# Editing a nanobody against a HicB family antitoxin

The target is a HicB family antitoxin from a toxin-antitoxin system of Coriobacteriia.

Target sequence: MHDPLAYTYRVFRSEADGCFVASTLEFPSLSCLGDTQDEALHGMVDVVREALEILEGEGRKAPLPMGSRRYSGHLSLRIPPEEHRRVAMEAAEAGVSINQLVAARI

Starting nanobody, numbered sequentially along the chain: QVQLQESGGGLVQPGGSLRLSCAASGFTFSKSQMSWVRQAPEKGLEWVSTIGEDSGRTYYKDSVKGRFTVSRDNAKNTLYLQMNSLKPEDAAQYYCARFGGYGFEDLDEDLVLRGQGTQVTVSS

Folding the sequences together gives this model.
């Protein structure tokens, strides 16, 4: 079971509802509300802990914290044919591969 | 095993009232933040109200403030939603939810436990 503190938390103010809202990137449907940033955030850690316990009890895999994920740097893209033509021409003009051109611009 | 069962829906005229109930089991109800969410046909889930753990603070979507009151009875493991001054735009399937949250459009259905829901219909 992953450490609940290893996940990526966010807190924002909802002016419309007069509260703070905490969420995580790895559990996008879960939230916790509070009157202060600290209350929302600490409550959200508890929500994540309970979600992890539920997943473990059901034998289901939890999302890996994004800070712990390994990224190869390999990315496959599907883009419109006209955009593909555009980047191919630009790469040729610059004397680089399409991958080099795209990687330099993101 | 977490279970949630909503009840109390029905047909009501504009301006009428309904009281929804949600029977909860399989978790420490008093220590859980609980929410009401709703879904109209061909629309996404919409957050309505949240109540904090114990006899905690309540939060409401702007459009229902002053008309809806969320409450809980921790001795009975039951969540309530008192809906007054109902409008046609309130017609929806209503669900109680654990962990379900504020402003979401795409639920992780595996983690947002909700029951079968109860239908609220508002018509003249």
């Amino acid at each position: 079971m992953h450490d609940p503190l290893a996940y990526t938390y966010r807190v924002f103010r909802s002016e419309a509802d007069g509260c703070f809202v905490a969420s995580t990137l790895e559990f996008p449907s879960l939230s916790c509300l509070g009157d202060t940033q600290d209350e929302a955030l600490h409550g959200m850690v508890d929500v994540v802990r309970e979600a992890l316990e539920i997943l473990e009890g059901e034998g289901r895999k939890a999302p890996l914290p994004m800070g712990s994920r390994r990224y190869s740097g390999h990315l496959s893209l599907r883009i419109p044919p006209e955009e593909h033509r555009r980047v191919a021409m630009e790469a040729a003009e610059a004397g680089v591969s399409i991958n080099q051109l795209v990687a330099a611009r993101i | 095993q977490v279970q949630l069962q909503e009840s109390g829906g029905g047909l009501v005229q504009p301006g009428g009232s309904l009281r929804l109930s949600c029977a909860a089991s399989g978790f420490t109800f008093s220590k859980s933040q609980m929410s009401w969410v709703r879904q109209a046909p061909e629309k996404g889930l919409e957050w309505v109200s949240t109540i904090g753990e114990d006899s905690g603070r309540t939060y409401y979507k702007d459009s229902v403030k002053g008309r809806f009151t969320v409450s809980r009875d921790n001795a009975k493991n039951t969540l309530y939603l008192q809906m007054n001054s109902l409008k046609p735009e309130d017609a929806a399937q209503y669900y109680c939810a654990r962990f379900g949250g504020y402003g979401f459009e795409d639920l992780d259905e595996d983690l947002v436990l909700r029951g079968q829901g109860t239908q609220v219909t508002v018509s003249s």

None of these binders has been made or tested, so all structures and binding outcomes are computed predictions.

## 1. F99V

Binder Phe99, in CDR3, rests against target Leu30, Val47, Glu50 and Ile54. The variant F99V comes out at about parity in predicted affinity, and the starting design remains the running best.

Valine keeps target Leu30 and Val47 but no longer reaches Glu50 or Ile54. New contacts may compensate: binder Gly101 makes a backbone hydrogen bond to target Ser31, and binder Leu107 settles against target Ser29.

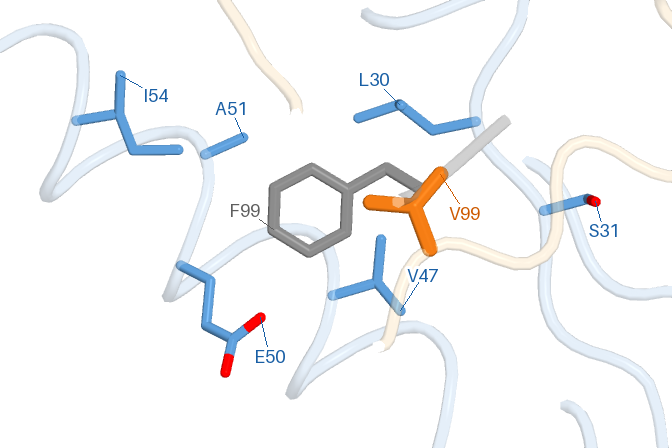
F99V, with the old side chain gray, the new one orange, and target Leu30, Val47, Glu50 and Ile54 blue. These views use one predicted model apiece and draw its polar contacts as dashes; the discussion ignores those that don't recur across predictions.

## 2. F99W

This edit enlarges the same phenylalanine, between target Leu30 and the helix bearing Val47, Glu50 and Ile54. The model's output for F99W is greatly improved binding, and the variant becomes the running best.

Tryptophan keeps those partners, adds target Ala51 and hydrogen-bonds to Glu50. Its larger ring probably covers the hydrophobic patch more fully while offering an NH to the carboxylate. Elsewhere, binder Asp62 no longer sits close to the like charge of target Asp17, and binder Asp108 loses a backbone hydrogen bond to target Ser29.

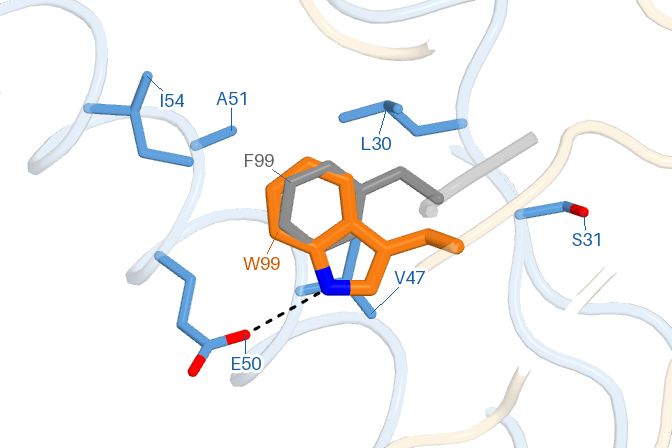
F99W beside target Leu30, Val47, Glu50, Ala51 and Ile54.

## 3. F104S

Binder Phe104, in CDR3, only grazes target Ser29. The takeaway for F104S is that predicted binding deteriorates sharply, so the edit is dropped.

The variant cannot be placed reliably on the target. So faint a contact does not explain the loss, though the ring may support the loop's shape.

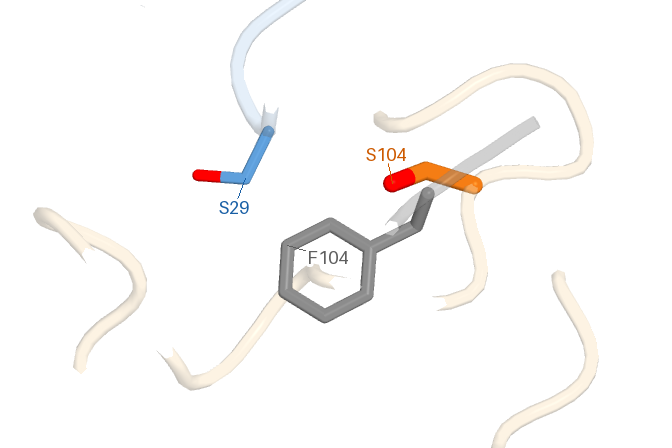
F104S near target Ser29.

## 4. Y102Q

Binder Tyr102, in CDR3, lies against target Phe12, Val21 and Leu33. It hydrogen-bonds to target Ser14 and Asp17 and, through its backbone, to Ser31. The modelled grip of the Y102Q variant loosens greatly, and tyrosine stays.

No dependable binding arrangement emerges. Glutamine can form hydrogen bonds, but presumably cannot replace a ring on this hydrophobic surface.

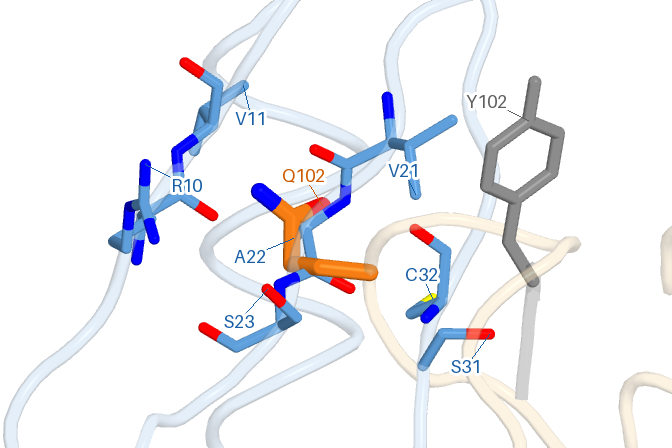
Y102Q overlaid on the earlier pose, with target Arg10, Val11, Val21 and Ser31.

## 5. L107G

Binder Leu107, also in CDR3, just brushes target Ser29. With L107G in place, predicted binding falls steeply, and the running best is unchanged.

The model finds no convincing position for this binder. Removing the side chain may deprive the loop of internal support.

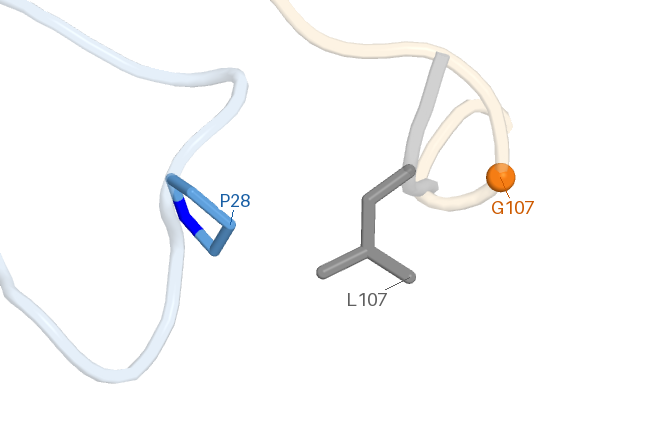
L107G overlaid on the earlier pose, near target Pro28.

## 6. R57Y

Binder Arg57, in CDR2, leans on target Asp35, forms a salt bridge with it and hydrogen-bonds to the backbone of target Gly18. The variant R57Y shows a large loss of predicted affinity and is set aside.

Its placement on the target is uncertain. Neutral tyrosine cannot form the salt bridge, which suggests that a positive charge matters opposite this aspartate.

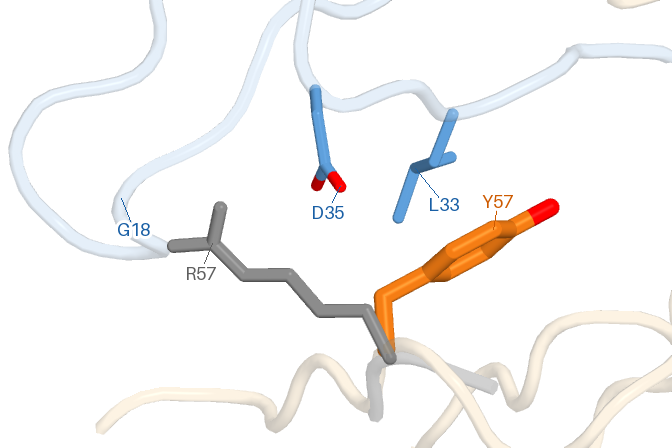
R57Y overlaid on the earlier pose, with target Gly18, Leu33 and Asp35.

## 7. L107A

This edit shortens binder Leu107, at the fringe of target Ser29, to alanine. For L107A, the model reports severely impaired binding, so leucine is retained.

Alanine has no consistent contact with the target. Since it is less flexible than glycine, added backbone freedom is unlikely to explain both results, and the leucine side chain itself seems to matter.

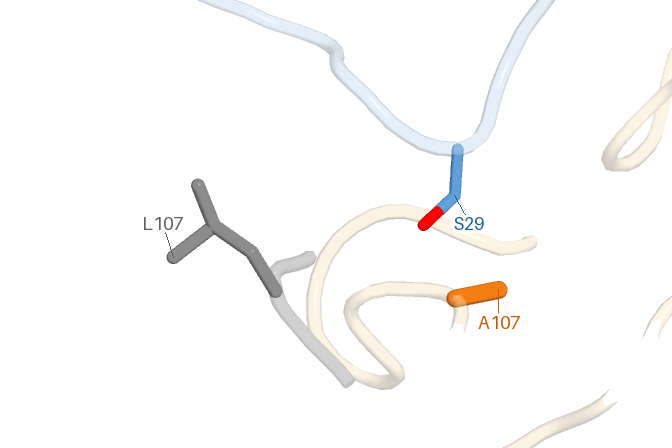
L107A near target Ser29, with the old binder overlaid on the new pose.

## 8. F104T

Threonine now replaces binder Phe104, which skims target Ser29. The takeaway for F104T is a steep deterioration in computed binding, and phenylalanine stays.

As with serine, no trustworthy complex results. Both small polar replacements fare badly, consistent with a structural need for hydrophobic bulk.

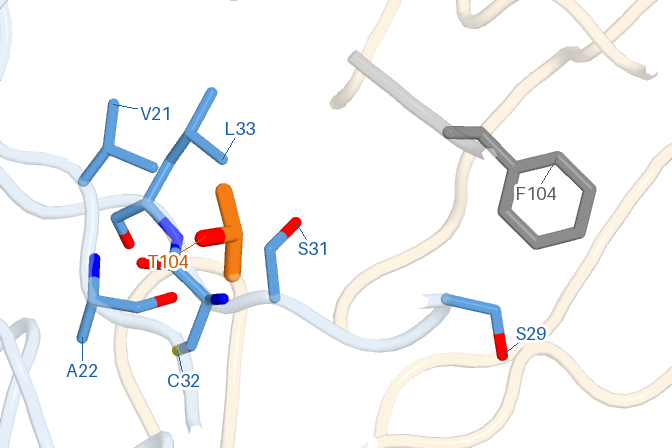
F104T overlaid on the earlier pose, with target Val21, Ser29, Ser31 and Leu33.

## 9. Y59L

Binder Tyr59, in CDR2, sits against target Cys19 and Leu33 and hydrogen-bonds to Asp35. The predicted grip of the L59 variant, Y59L, loosens greatly, and the edit is not kept.

Leucine still meets target Cys19 and Leu33, and adds Asp17, but cannot bond to Asp35. New hydrogen bonds from binder Gln33 to target Ser31 and from binder Asp108 to target Ser29 do not compensate. The site probably needs tyrosine's combination of ring and hydroxyl.

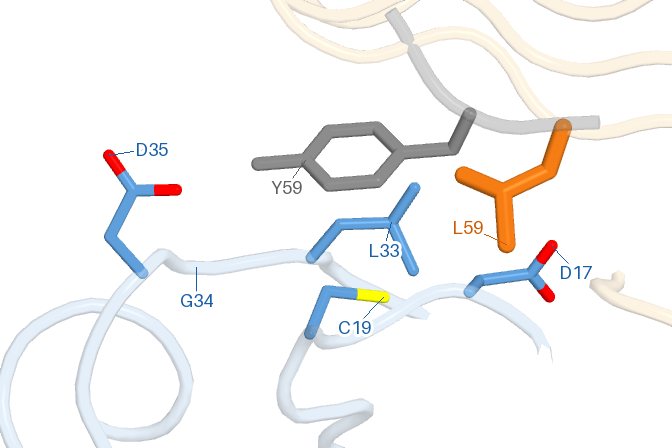
Y59L among target Asp17, Cys19, Leu33 and Asp35.

## 10. Y102L

Leucine replaces binder Tyr102, which spans target Phe12, Val21 and Leu33 and bonds to Ser14 and Asp17. With Y102L in place, predicted binding falls, and the running best stands.

Leucine holds target Val21, Leu33 and the backbone bond to Ser31, but loses Phe12, Ser14 and Asp17. Binder Val2 also meets target Ile54. The penalty is milder than with glutamine, suggesting that hydrophobic packing does part of tyrosine's job.

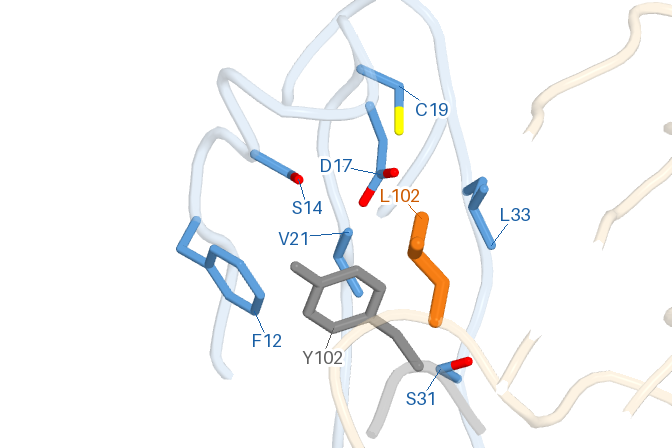
Y102L among target Phe12, Ser14, Asp17, Val21 and Leu33.

## 11. G100I

Binder Gly100, in CDR3, makes a backbone hydrogen bond to target Ser31. The variant G100I brings a large loss in predicted affinity and is discarded.

The bond disappears, and isoleucine only grazes target Ser29, Leu30 and Ser31. A branched side chain likely prevents the close approach that glycine allows.

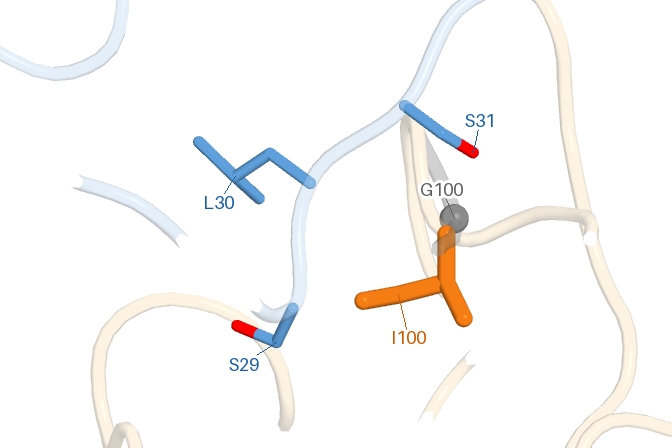
G100I beside target Ser29, Leu30 and Ser31.

## 12. Q33F

Binder Gln33, in CDR1, contacts target Cys32 and Leu33 and hydrogen-bonds to the latter's backbone. Model output for Q33F shows heavily impaired binding, so glutamine remains.

The variant has no well-defined placement. Phenylalanine cannot hydrogen-bond to the target strand as the amide does, and its bulk may also crowd the site.

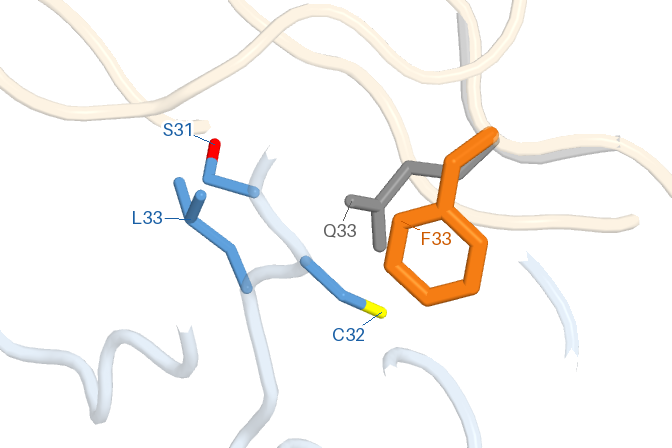
Q33F overlaid on the earlier pose, with target Ser31, Cys32 and Leu33.

## 13. Y102N

Asparagine takes the place of binder Tyr102, whose ring covers target Phe12, Val21 and Leu33. The takeaway for Y102N is that expected binding deteriorates badly, and tyrosine is kept.

The complex is too uncertain for its contacts to be read. Both amides fare worse than leucine, supporting the inference that this site needs a nonpolar body as well as a polar tip.

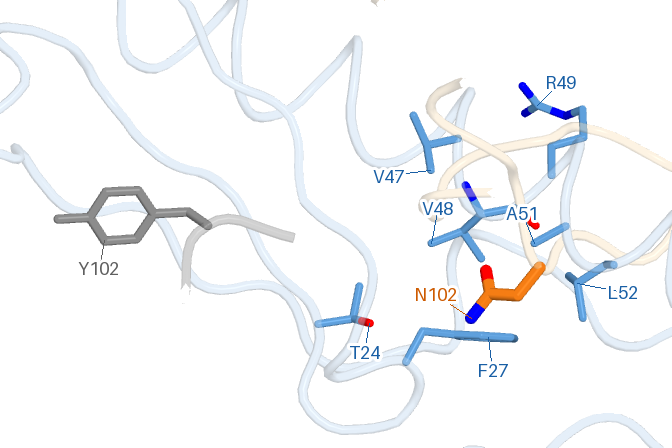
Y102N overlaid on the earlier pose, with target Thr24, Phe27, Val47 and Ala51.

## 14. L107I

Binder Leu107, in marginal contact with target Ser29, becomes its isomer. The modelled grip of the L107I variant loosens sharply, and the edit is rejected.

Isoleucine actually sits more snugly against target Ser29, so the contacts do not explain the result. Together with glycine and alanine, it suggests that the loop depends on leucine's particular shape.

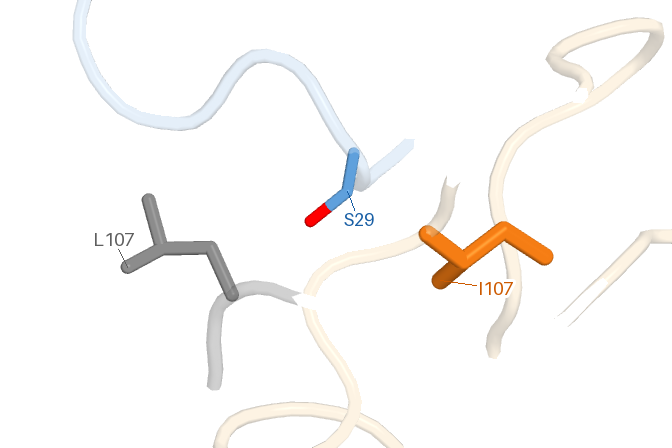
L107I near target Ser29, with the old binder overlaid on the new pose.

## 15. V112A

Binder Val112, in CDR3, lightly touches target Ser29 and Leu30. With V112A in place, predicted binding rises, and the edit joins F99W in the running best.

Alanine retains only a glancing contact with target Leu30, which does not account for the gain. A smaller side chain may let the loop settle more comfortably.

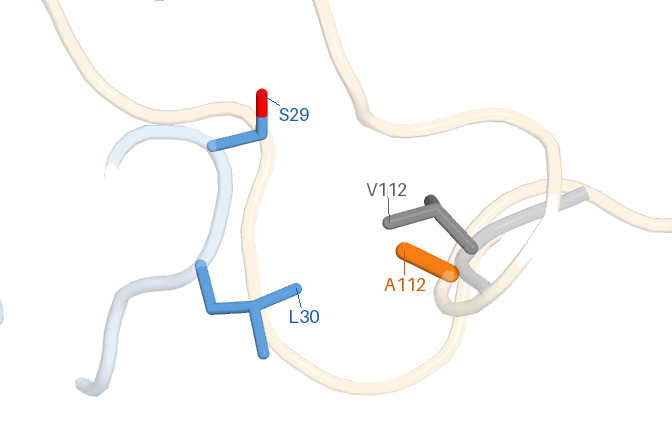
V112A beside target Ser29 and Leu30.

## 16. Y59T

In the running best, binder Tyr59 lies against target Cys19, Leu33 and Gly34 and hydrogen-bonds to the backbone and side chain of Asp35. The variant Y59T gives a large loss of predicted affinity and is not carried forward.

Threonine touches only target Asp17 and Leu33. Binder Arg57 trades its packing against target Asp35 for contacts with Asp17, Gly18 and Cys19, while binder Trp47 loses target Asp17 and Leu33. Threonine has a hydroxyl, but is probably too short to deliver it to target Asp35.

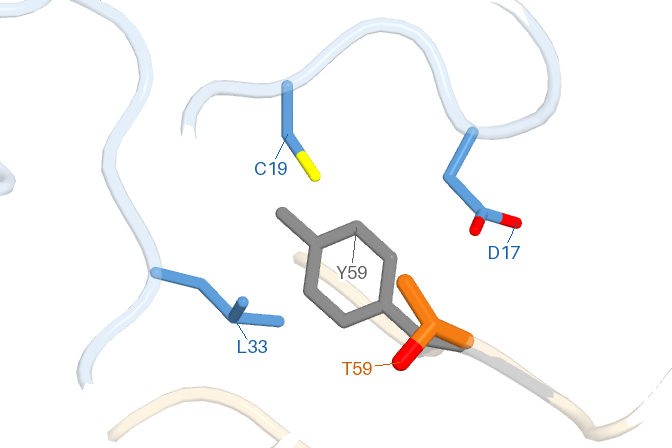
Y59T with target Asp17, Cys19 and Leu33, the old binder overlaid on the new pose.

## What this target wants from a binder

The overall best design is F99W/V112A. It is predicted to bind far better than the start, with moderate confidence in the modelled interface.

Final sequence: QVQLQESGGGLVQPGGSLRLSCAASGFTFSKSQMSWVRQAPEKGLEWVSTIGEDSGRTYYKDSVKGRFTVSRDNAKNTLYLQMNSLKPEDAAQYYCARWGGYGFEDLDEDLALRGQGTQVTVSS

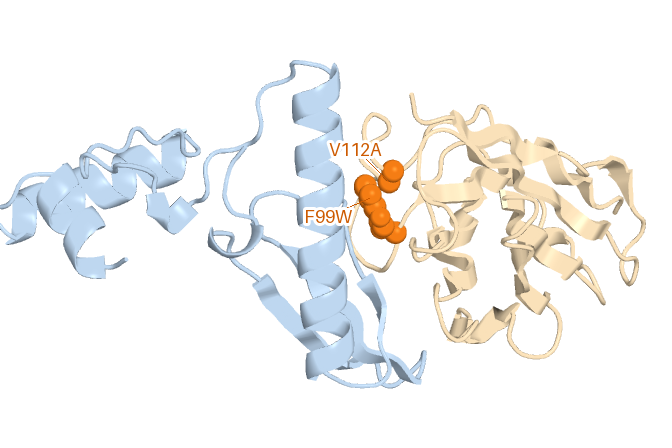
The whole complex, with the target pale blue, the binder pale orange and the F99W/V112A side chains as orange spheres.

The predictions favor aromatic side chains that both pack and hydrogen-bond. Binder Trp99 covers target Leu30, Val47, Ala51 and Ile54 while bonding to Glu50. Binder Tyr102 covers target Phe12, Val21 and Leu33 while bonding to Ser14 and Asp17, and binder Tyr59 reaches across target Cys19 and Leu33 to Asp35.

They also favor binder Arg57 opposite target Asp35, with binder Gln33 and Gly100 bonding to the backbone of the target strand. Binder Leu111 meets target Phe27, Leu30 and Leu55, and binder Asp110 and Arg114 form salt bridges with target Arg60 and Glu58 respectively, although no trial probes these positions.

The predictions disfavor replacing either tyrosine with a smaller polar or aliphatic residue, putting an aromatic ring at binder position 33 or 57, and adding bulk at 100. Light contact is no sign that a residue is free to change: alanine is preferred to valine at binder position 112, but Phe104 and Leu107 outperform every replacement tried.